# Designing an antibody Fv against translation initiation factor IF-1

The target was translation initiation factor IF-1 from a Verrucomicrobiota bacterium, a small protein that helps the ribosome begin protein synthesis.

Target sequence: MSREDAIKVEGLIVEVLKANLFRVELANRHRLVAHVAAKARSTQLRFSPGDKVTVEMSPYDLSKGRITAEKSF

The binder was an antibody Fv with a heavy and a light chain.

Starting design: VH: EVQLVQSGAEVKKPGESLRISCKGSGYTFGWHRIEWVRQMPGKGLEWMGDIRALFSYINYSPSFQGHVTISADKSISTAYLQWSSLKASDTAMYYCARGNGDIGSPFEYWGQGTLVTVSS VL: DIVMTQTPLSLPVTPGEPASISCKSSQSLFDEDMDIDDLTWYLQKPGQSPQLLIYWASYLASGVPDRFSGSGSGTDFTLKISRVEAEDVGVYYCQNGLSRQPTFGQGTKLEIK

Co-folded model of the target and the binder:
């Protein structure tokens, strides 16, 4: 399907593992570990359990993802 | 309650074919890699390859490329390891494991192993 | 691919004494995105499947006693047992989790002398 294209899905943060590293659960109950992208970390976005996030995953490793949420005000 | 249940022990002769299985339950089967690991008698663990059944993506260790076939059937949550022509040197314990679990890269869940004995 | 080298290969220990196992990788295992070192330790007890002990170099897996600890970063890692018990007998393996080929170390056989 995608070559270098990331799979973009929405998920729910269910646990804080460490600063900028979270366990995220998808609608199909799949869980993955997601880090906040370096660019997103430079914003004042804060994430906690219960937050909905967009996660990018490689089709070659669905256990890991990248939270790339950006806010525009 | 993730479980990986492997097919039973096999006694085979050189030149015979064989397919062993690993059935996963308690999780979304195709979304996790199934890893195959060989342990020759008295030896250490050797990673053989993996499959992501959702996309049918298969990786082989260079040492096993062309010597075994890894496959899966998503409809019954089962991964396979297959030889077209067994050799005595294939005598080993074969484990399946689930990679990319809740904690990322580790092989968190392991099957019970399938002992394959190849002798005349 | 990343070569994992364990020392020692055999480790006889008196019960109640500490044990230490070294694992060295041919390349750094640091994952900049996750800010972790992707090094895993397993124990294979006699006659059993391997079991996860430690992930991300220093995080204990669920149910693992706190006498086990992991440390290290980059290319040099250590597993320690503060006081060895009889149930700790078996073979310990380190594993690279960073590359597409999750290679194992050779194993360290821990046994009671």

The site combined strands carrying basic residues (target K18, R23 and K64) and nonpolar ones (target I7, L21, L26 and V33) with a loop running from target P59 to S63. Numbering is sequential along each chain and follows no antibody scheme. All structures and outcomes here were computed predictions, untested by experiment.

Each design was made from the running best, initially the starting design, and compared with it.

## 1. Heavy G104L and light G97D

The first design changed G to L at heavy position 104 and G to D at light position 97. The heavy glycine had grazed target V33 and S63, and the light one target K64.

It ranked lower and was dropped. No reliable pose emerged, so contacts could not explain the result. Either position may have needed the small size or backbone freedom of glycine.

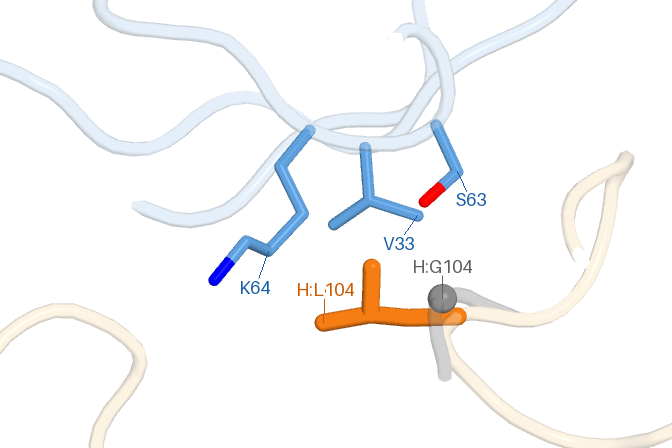
Heavy G104L, with the old side chain in gray, the new one in orange, and target V33, S63 and K64 in blue. These views use one predicted model apiece and draw its polar contacts as dashes; the description keeps to bonds found in a majority of the models.

## 2. Heavy R33K and N100G

Two heavy changes came together, R to K at position 33 and N to G at position 100. The arginine had brushed target Y60 and D61, while the asparagine had rested against target S63.

The pair ranked higher and became the running best. Heavy K33 lay against target D61, and the backbone of heavy G100 hydrogen-bonded to target S63. Glycine may have let its loop approach more closely, and lysine suited an acidic neighbour, but neither change was tested alone.

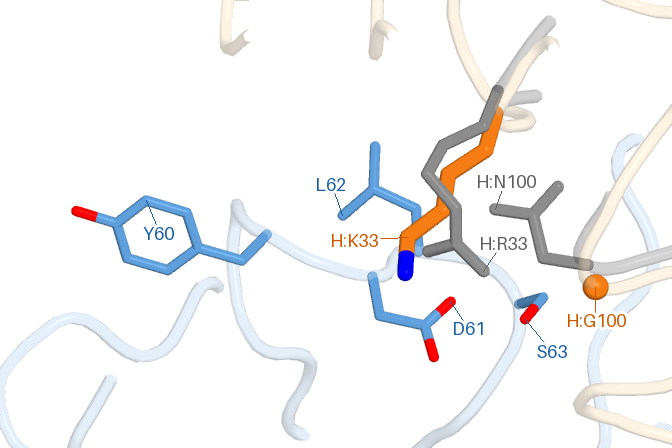
Heavy N100G and R33K beside target Y60, D61, L62 and S63.

## 3. Heavy D102Y

The change was D to Y at heavy position 102. The aspartate had contacted target R23 and R31, holding R23 through a salt bridge and a backbone hydrogen bond.

This design ranked lower, so aspartate stayed. Tyrosine kept the backbone bond, and both packed against and hydrogen-bonded to the two arginines. The salt bridge was gone, however, suggesting that neutral hydrogen bonds could not replace a negative charge at this basic patch.

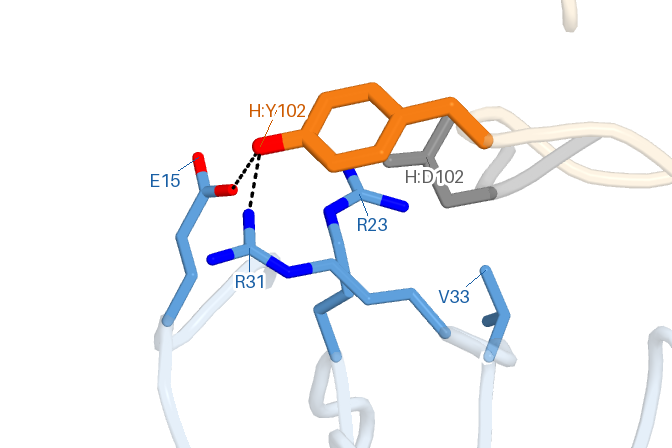
Heavy D102Y with target E15, R23, R31 and V33.

## 4. Light D33Y and Y59K

In the light chain, D to Y at position 33 was paired with Y to K at position 59. The aspartate had sat against target H35, and the tyrosine had just reached target K18.

The result ranked far lower and was discarded. The complex could not be modelled with confidence. A bulky ring may have fitted poorly beside target H35, though this design could not separate the two changes.

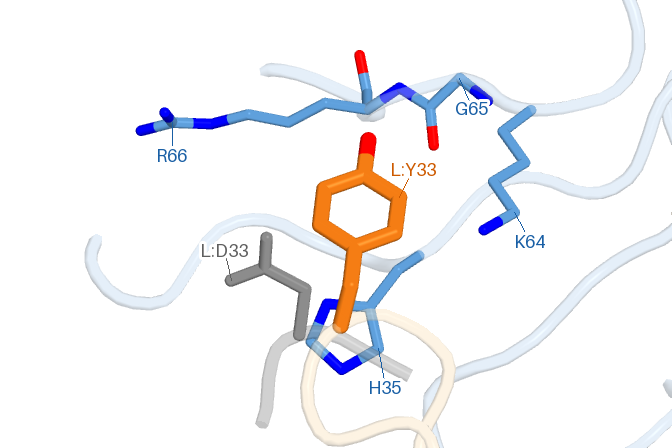
Light D33Y near target H35, K64, G65 and R66.

## 5. Light D31Y

Next came D to Y at light position 31. This aspartate had formed a salt bridge with target K64 at the start, but touched it only lightly in the running best.

The design ranked lower and was not kept. Tyrosine packed against target K64, and heavy S105 gained a hydrogen bond to that lysine. Meanwhile, light D38 lost its salt bridge to target K64, and heavy D102 its backbone bond to target R23. The ring probably disturbed polar contacts worth more than those it added.

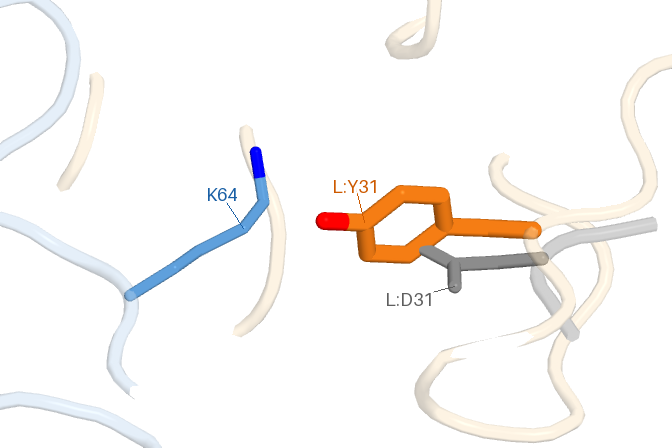
Light D31Y beside target K64.

## 6. Heavy T28N and E108A

The heavy changes were T to N at position 28 and E to A at position 108. The threonine had hydrogen-bonded to target H30, whereas the glutamate had no persistent target contact.

Ranking higher, this design became the running best. Heavy N28 hydrogen-bonded to the backbone of target N28, while heavy A108 also lacked a persistent contact. The new bond may have been better placed, or removing the glutamate may have helped indirectly.

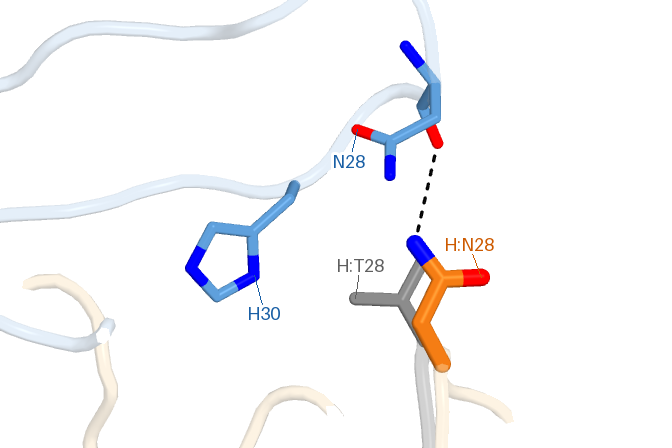
Heavy T28N with target N28 and H30.

## 7. Light R100N

This design changed R to N at light position 100, where the arginine had skimmed target Y60.

It ranked lower, and arginine was retained. Asparagine made no lasting contact with the target. So faint a lost contact explained little, and the removal of positive charge may have mattered more.

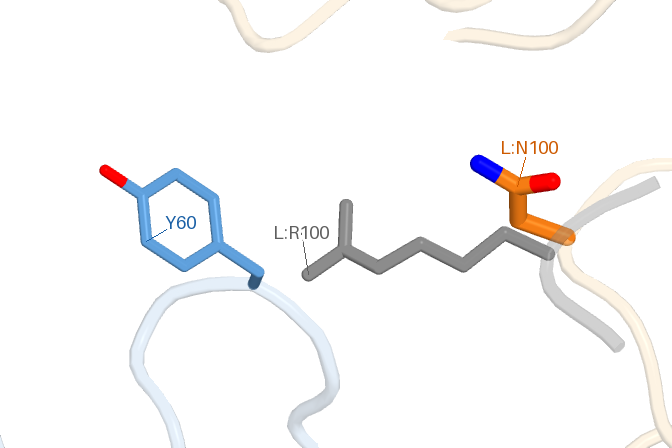
Light R100N near target Y60.

## 8. Heavy Y57M and light W56Y

Y to M at heavy position 57 accompanied W to Y at light position 56. The heavy tyrosine had lain against target P59 and Y60, and the light tryptophan against target L21 and V33.

The combination ranked lower and was set aside. Heavy M57 retained only target Y60, and light Y56 merely grazed target L17, L21 and V33. Heavy R52 shifted its packing from target Y60 to L62 and gained a salt bridge to target D61. Heavy D102 shifted from target R23 to R31 and lost its salt bridge. Reduced aromatic cover of either nonpolar patch was a plausible cause.

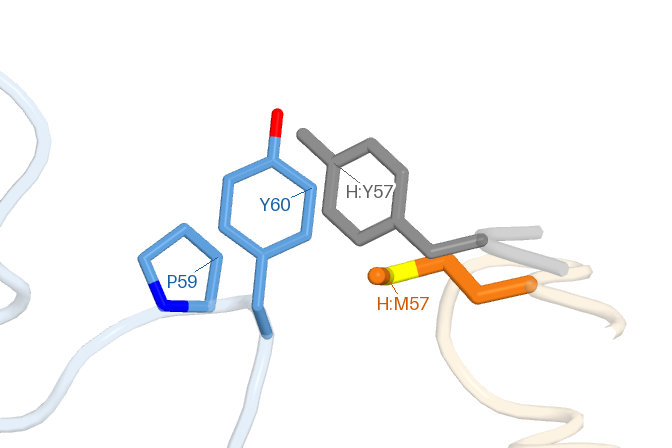
Heavy Y57M beside target P59 and Y60.

## 9. Heavy Y57S and D102L

Here the heavy chain received Y to S at position 57 and D to L at position 102. The tyrosine had contacted target P59 and Y60. The aspartate had engaged target R23 through packing, a backbone hydrogen bond and a salt bridge.

This design ranked far lower, and neither change was kept. There was no dependable pose to inspect. Losing an aromatic surface and a charge pair together may have removed two anchors at once.

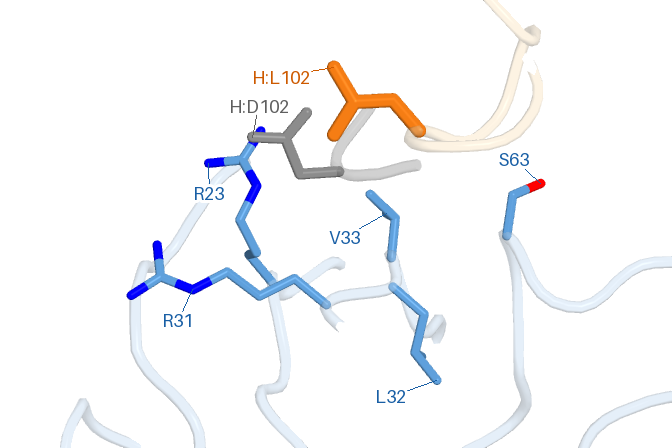
Heavy D102L with target R23, R31, L32, V33 and S63.

## 10. Heavy W31Y and Y57W

The heavy changes were W to Y at position 31 and Y to W at position 57. The tryptophan had nestled against target L26, H30 and L62, and the tyrosine against target P59 and Y60.

The exchange ranked far lower, leaving the running best in place. Heavy Y31 kept target H30 and L62 and hydrogen-bonded to target N28, but lost target L26. Heavy W57 kept both partners. The smaller ring may have underfilled its patch, or the larger one may have sat awkwardly on the target loop.

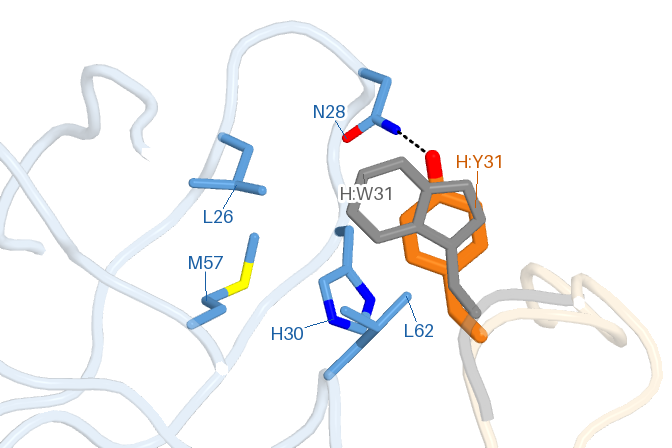
Heavy W31Y among target L26, N28, H30, M57 and L62.

## 11. Heavy R52Q

The single change was R to Q at heavy position 52. The arginine had leaned on target Y60 and hydrogen-bonded to its backbone.

The design ranked higher and took over as the running best. Glutamine bonded to the backbone of target P59 instead. A shorter, neutral side chain probably matched this loop better, since it could satisfy a backbone group without the cost of burying a charge.

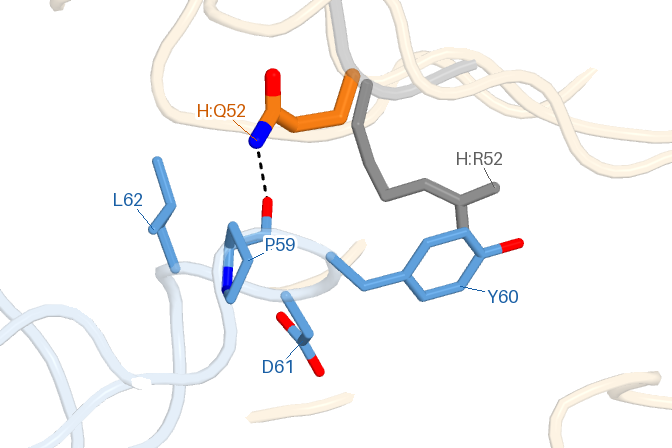
Heavy R52Q beside target P59, Y60, D61 and L62.

## 12. Light I36L

This design changed I to L at light position 36, which had made glancing contact with target K18.

It ranked about the same and was not adopted. Leucine brushed target K18 and L21, and light M34 gained a backbone hydrogen bond to target K18. The two similar side chains seemed interchangeable at this edge of the interface.

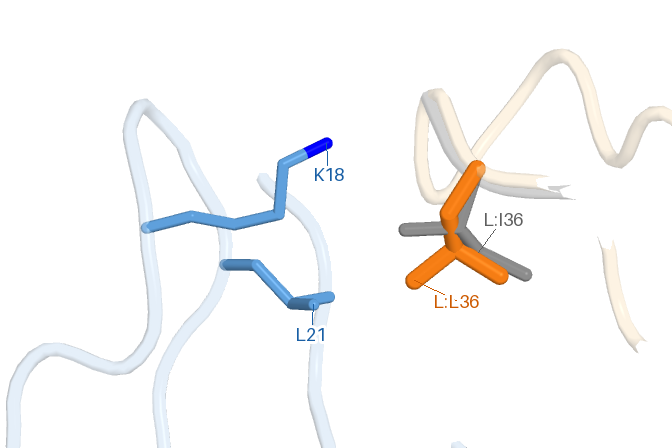
Light I36L with target K18 and L21.

## 13. Heavy S105N and light S99T

S to N at heavy position 105 came with S to T at light position 99. The heavy serine had only just reached target K64, and the light one had no regular target partner.

The ranking hardly moved, so both serines stayed. Heavy N105 hydrogen-bonded to target D61, and heavy H32 to target H30. These bonds may have done little more than replace bonds to water.

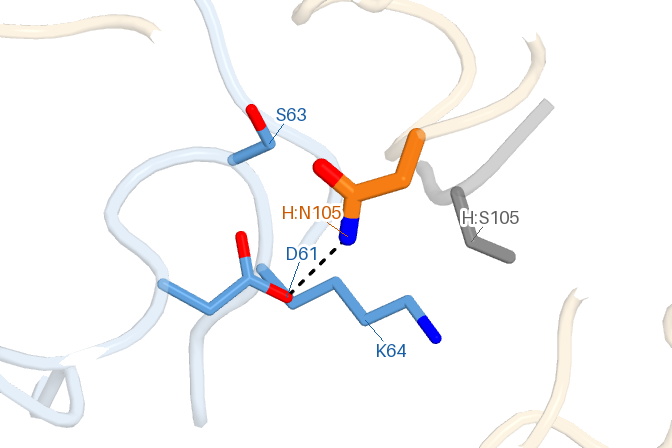
Heavy S105N near target D61, S63 and K64.

## 14. Light I36L and S99T

Two earlier light changes were combined, I to L at position 36 and S to T at position 99. The isoleucine had grazed target K18, while the serine had no lasting contact.

The design ranked roughly level with the running best and did not replace it. Leucine again skimmed target K18 and L21, and light M34 again gained its backbone bond to target K18. Light W56 also reached target L17. Threonine found no partner and, judging by design 12, added little.

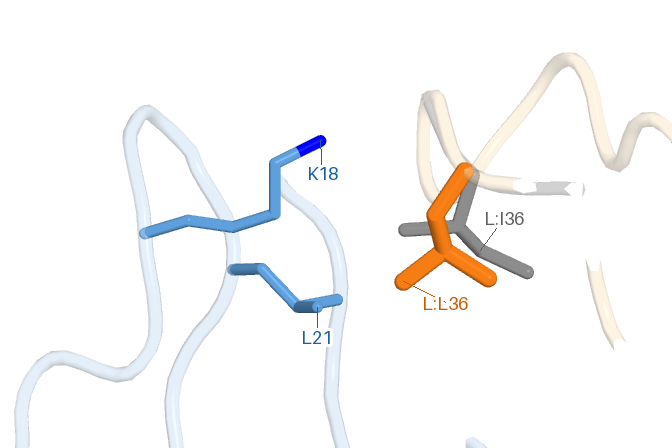
Light I36L beside target K18 and L21.

## 15. Light Y59K and R100K

The light chain received Y to K at position 59 and R to K at position 100. The tyrosine had brushed target K18, and the arginine by now rested against target Y60.

This pair ranked about the same and was not carried forward. Neither lysine held a target contact, though heavy D102 gained packing with target R31 and light M34 with target V33. Set beside design 7, this hinted that charge mattered more than contact at light position 100. It also made light D33Y the likelier cause of the drop in design 4.

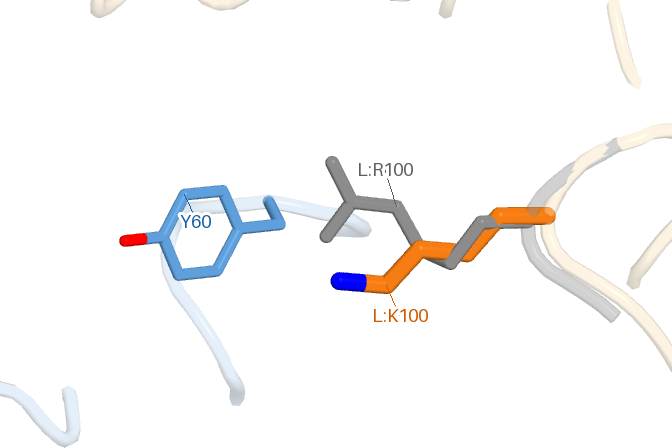
Light R100K near target Y60.

## 16. Heavy I58L and S105W

The heavy changes were I to L at position 58 and S to W at position 105. The isoleucine had no consistent target contact, and the serine had lightly touched target K64.

With no clear difference in rank, the running best stood. Heavy L58 still had no partner, but heavy W105 covered target V33, S63 and K64 and hydrogen-bonded to the S63 backbone. Heavy H32 bonded to target H30, light M34 reached target H35, and light W56 reached target L17. The cost of accommodating the large ring may have offset these gains.

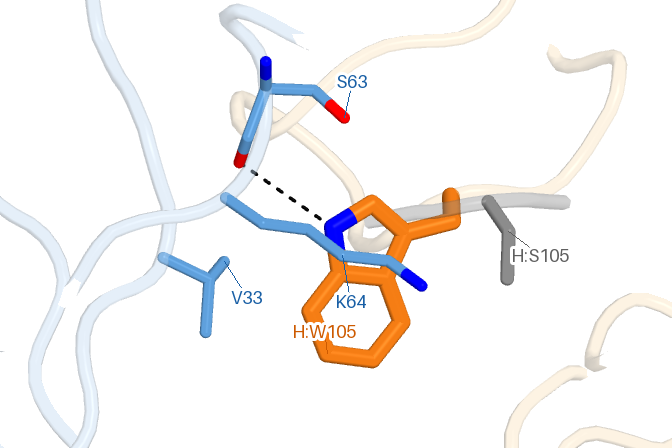
Heavy S105W with target V33, S63 and K64.

## 17. Light D33S

The change was D to S at light position 33, where the aspartate had lain against target H35.

The design ranked about level, and aspartate remained. Serine kept the contact, and heavy H32 gained a hydrogen bond to target H30. Together with design 4, this suggested that modest size mattered more here than charge.

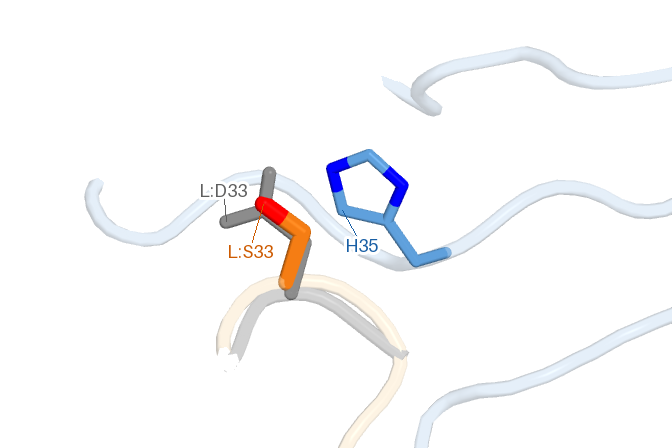
Light D33S beside target H35.

## The overall best

Design 11 was the overall best and ranked far higher than the start. It carried heavy T28N, R33K, R52Q, N100G and E108A, with the light chain unchanged. Its interface was predicted with moderate confidence.

Final design: VH: EVQLVQSGAEVKKPGESLRISCKGSGYNFGWHKIEWVRQMPGKGLEWMGDIQALFSYINYSPSFQGHVTISADKSISTAYLQWSSLKASDTAMYYCARGGGDIGSPFAYWGQGTLVTVSS VL: DIVMTQTPLSLPVTPGEPASISCKSSQSLFDEDMDIDDLTWYLQKPGQSPQLLIYWASYLASGVPDRFSGSGSGTDFTLKISRVEAEDVGVYYCQNGLSRQPTFGQGTKLEIK

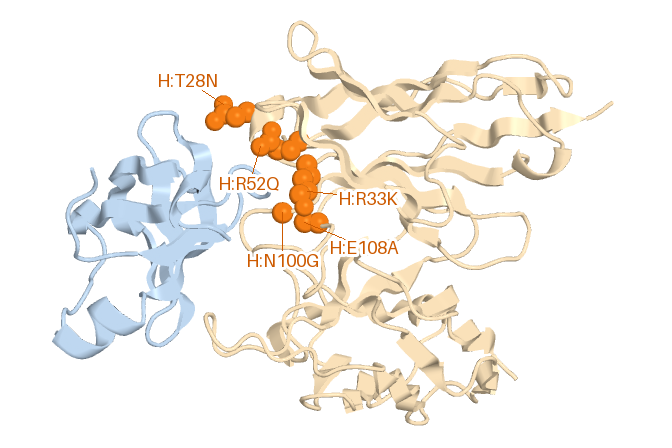
The whole final complex, with the target in pale blue, the binder in pale orange and side chains that differ from the start as orange spheres.

## What this target wants from a binder

The predictions favored aromatic side chains on the nonpolar patches. Heavy W31 covered target L26, H30 and L62, heavy Y57 met target P59 and Y60, and light W56 met target L21. Every design replacing one of them ranked lower, though always with a second change present. Heavy L54 and F55, never varied, added packing around target L62.

Along the target loop, the favored residues were a neutral hydrogen-bonding glutamine at heavy position 52 and, as a pair, heavy K33 and G100. Heavy N28, which bonded to the target backbone, was favored together with heavy A108.

Near the basic residues, the predictions favored keeping aspartate at heavy position 102 and light position 31, although neither formed a salt bridge in the final model. Heavy D102 retained its backbone bond to target R23, and the unvaried light D35 paired with target K18.

The changes to avoid were tyrosine at heavy position 102 or light position 31, asparagine at light position 100, probably bulk at light position 33, and the paired glycine replacements at heavy position 104 and light position 97. Heavy position 105 and light position 36 tolerated the alternatives tried, but extra contacts there brought no clear predicted gain.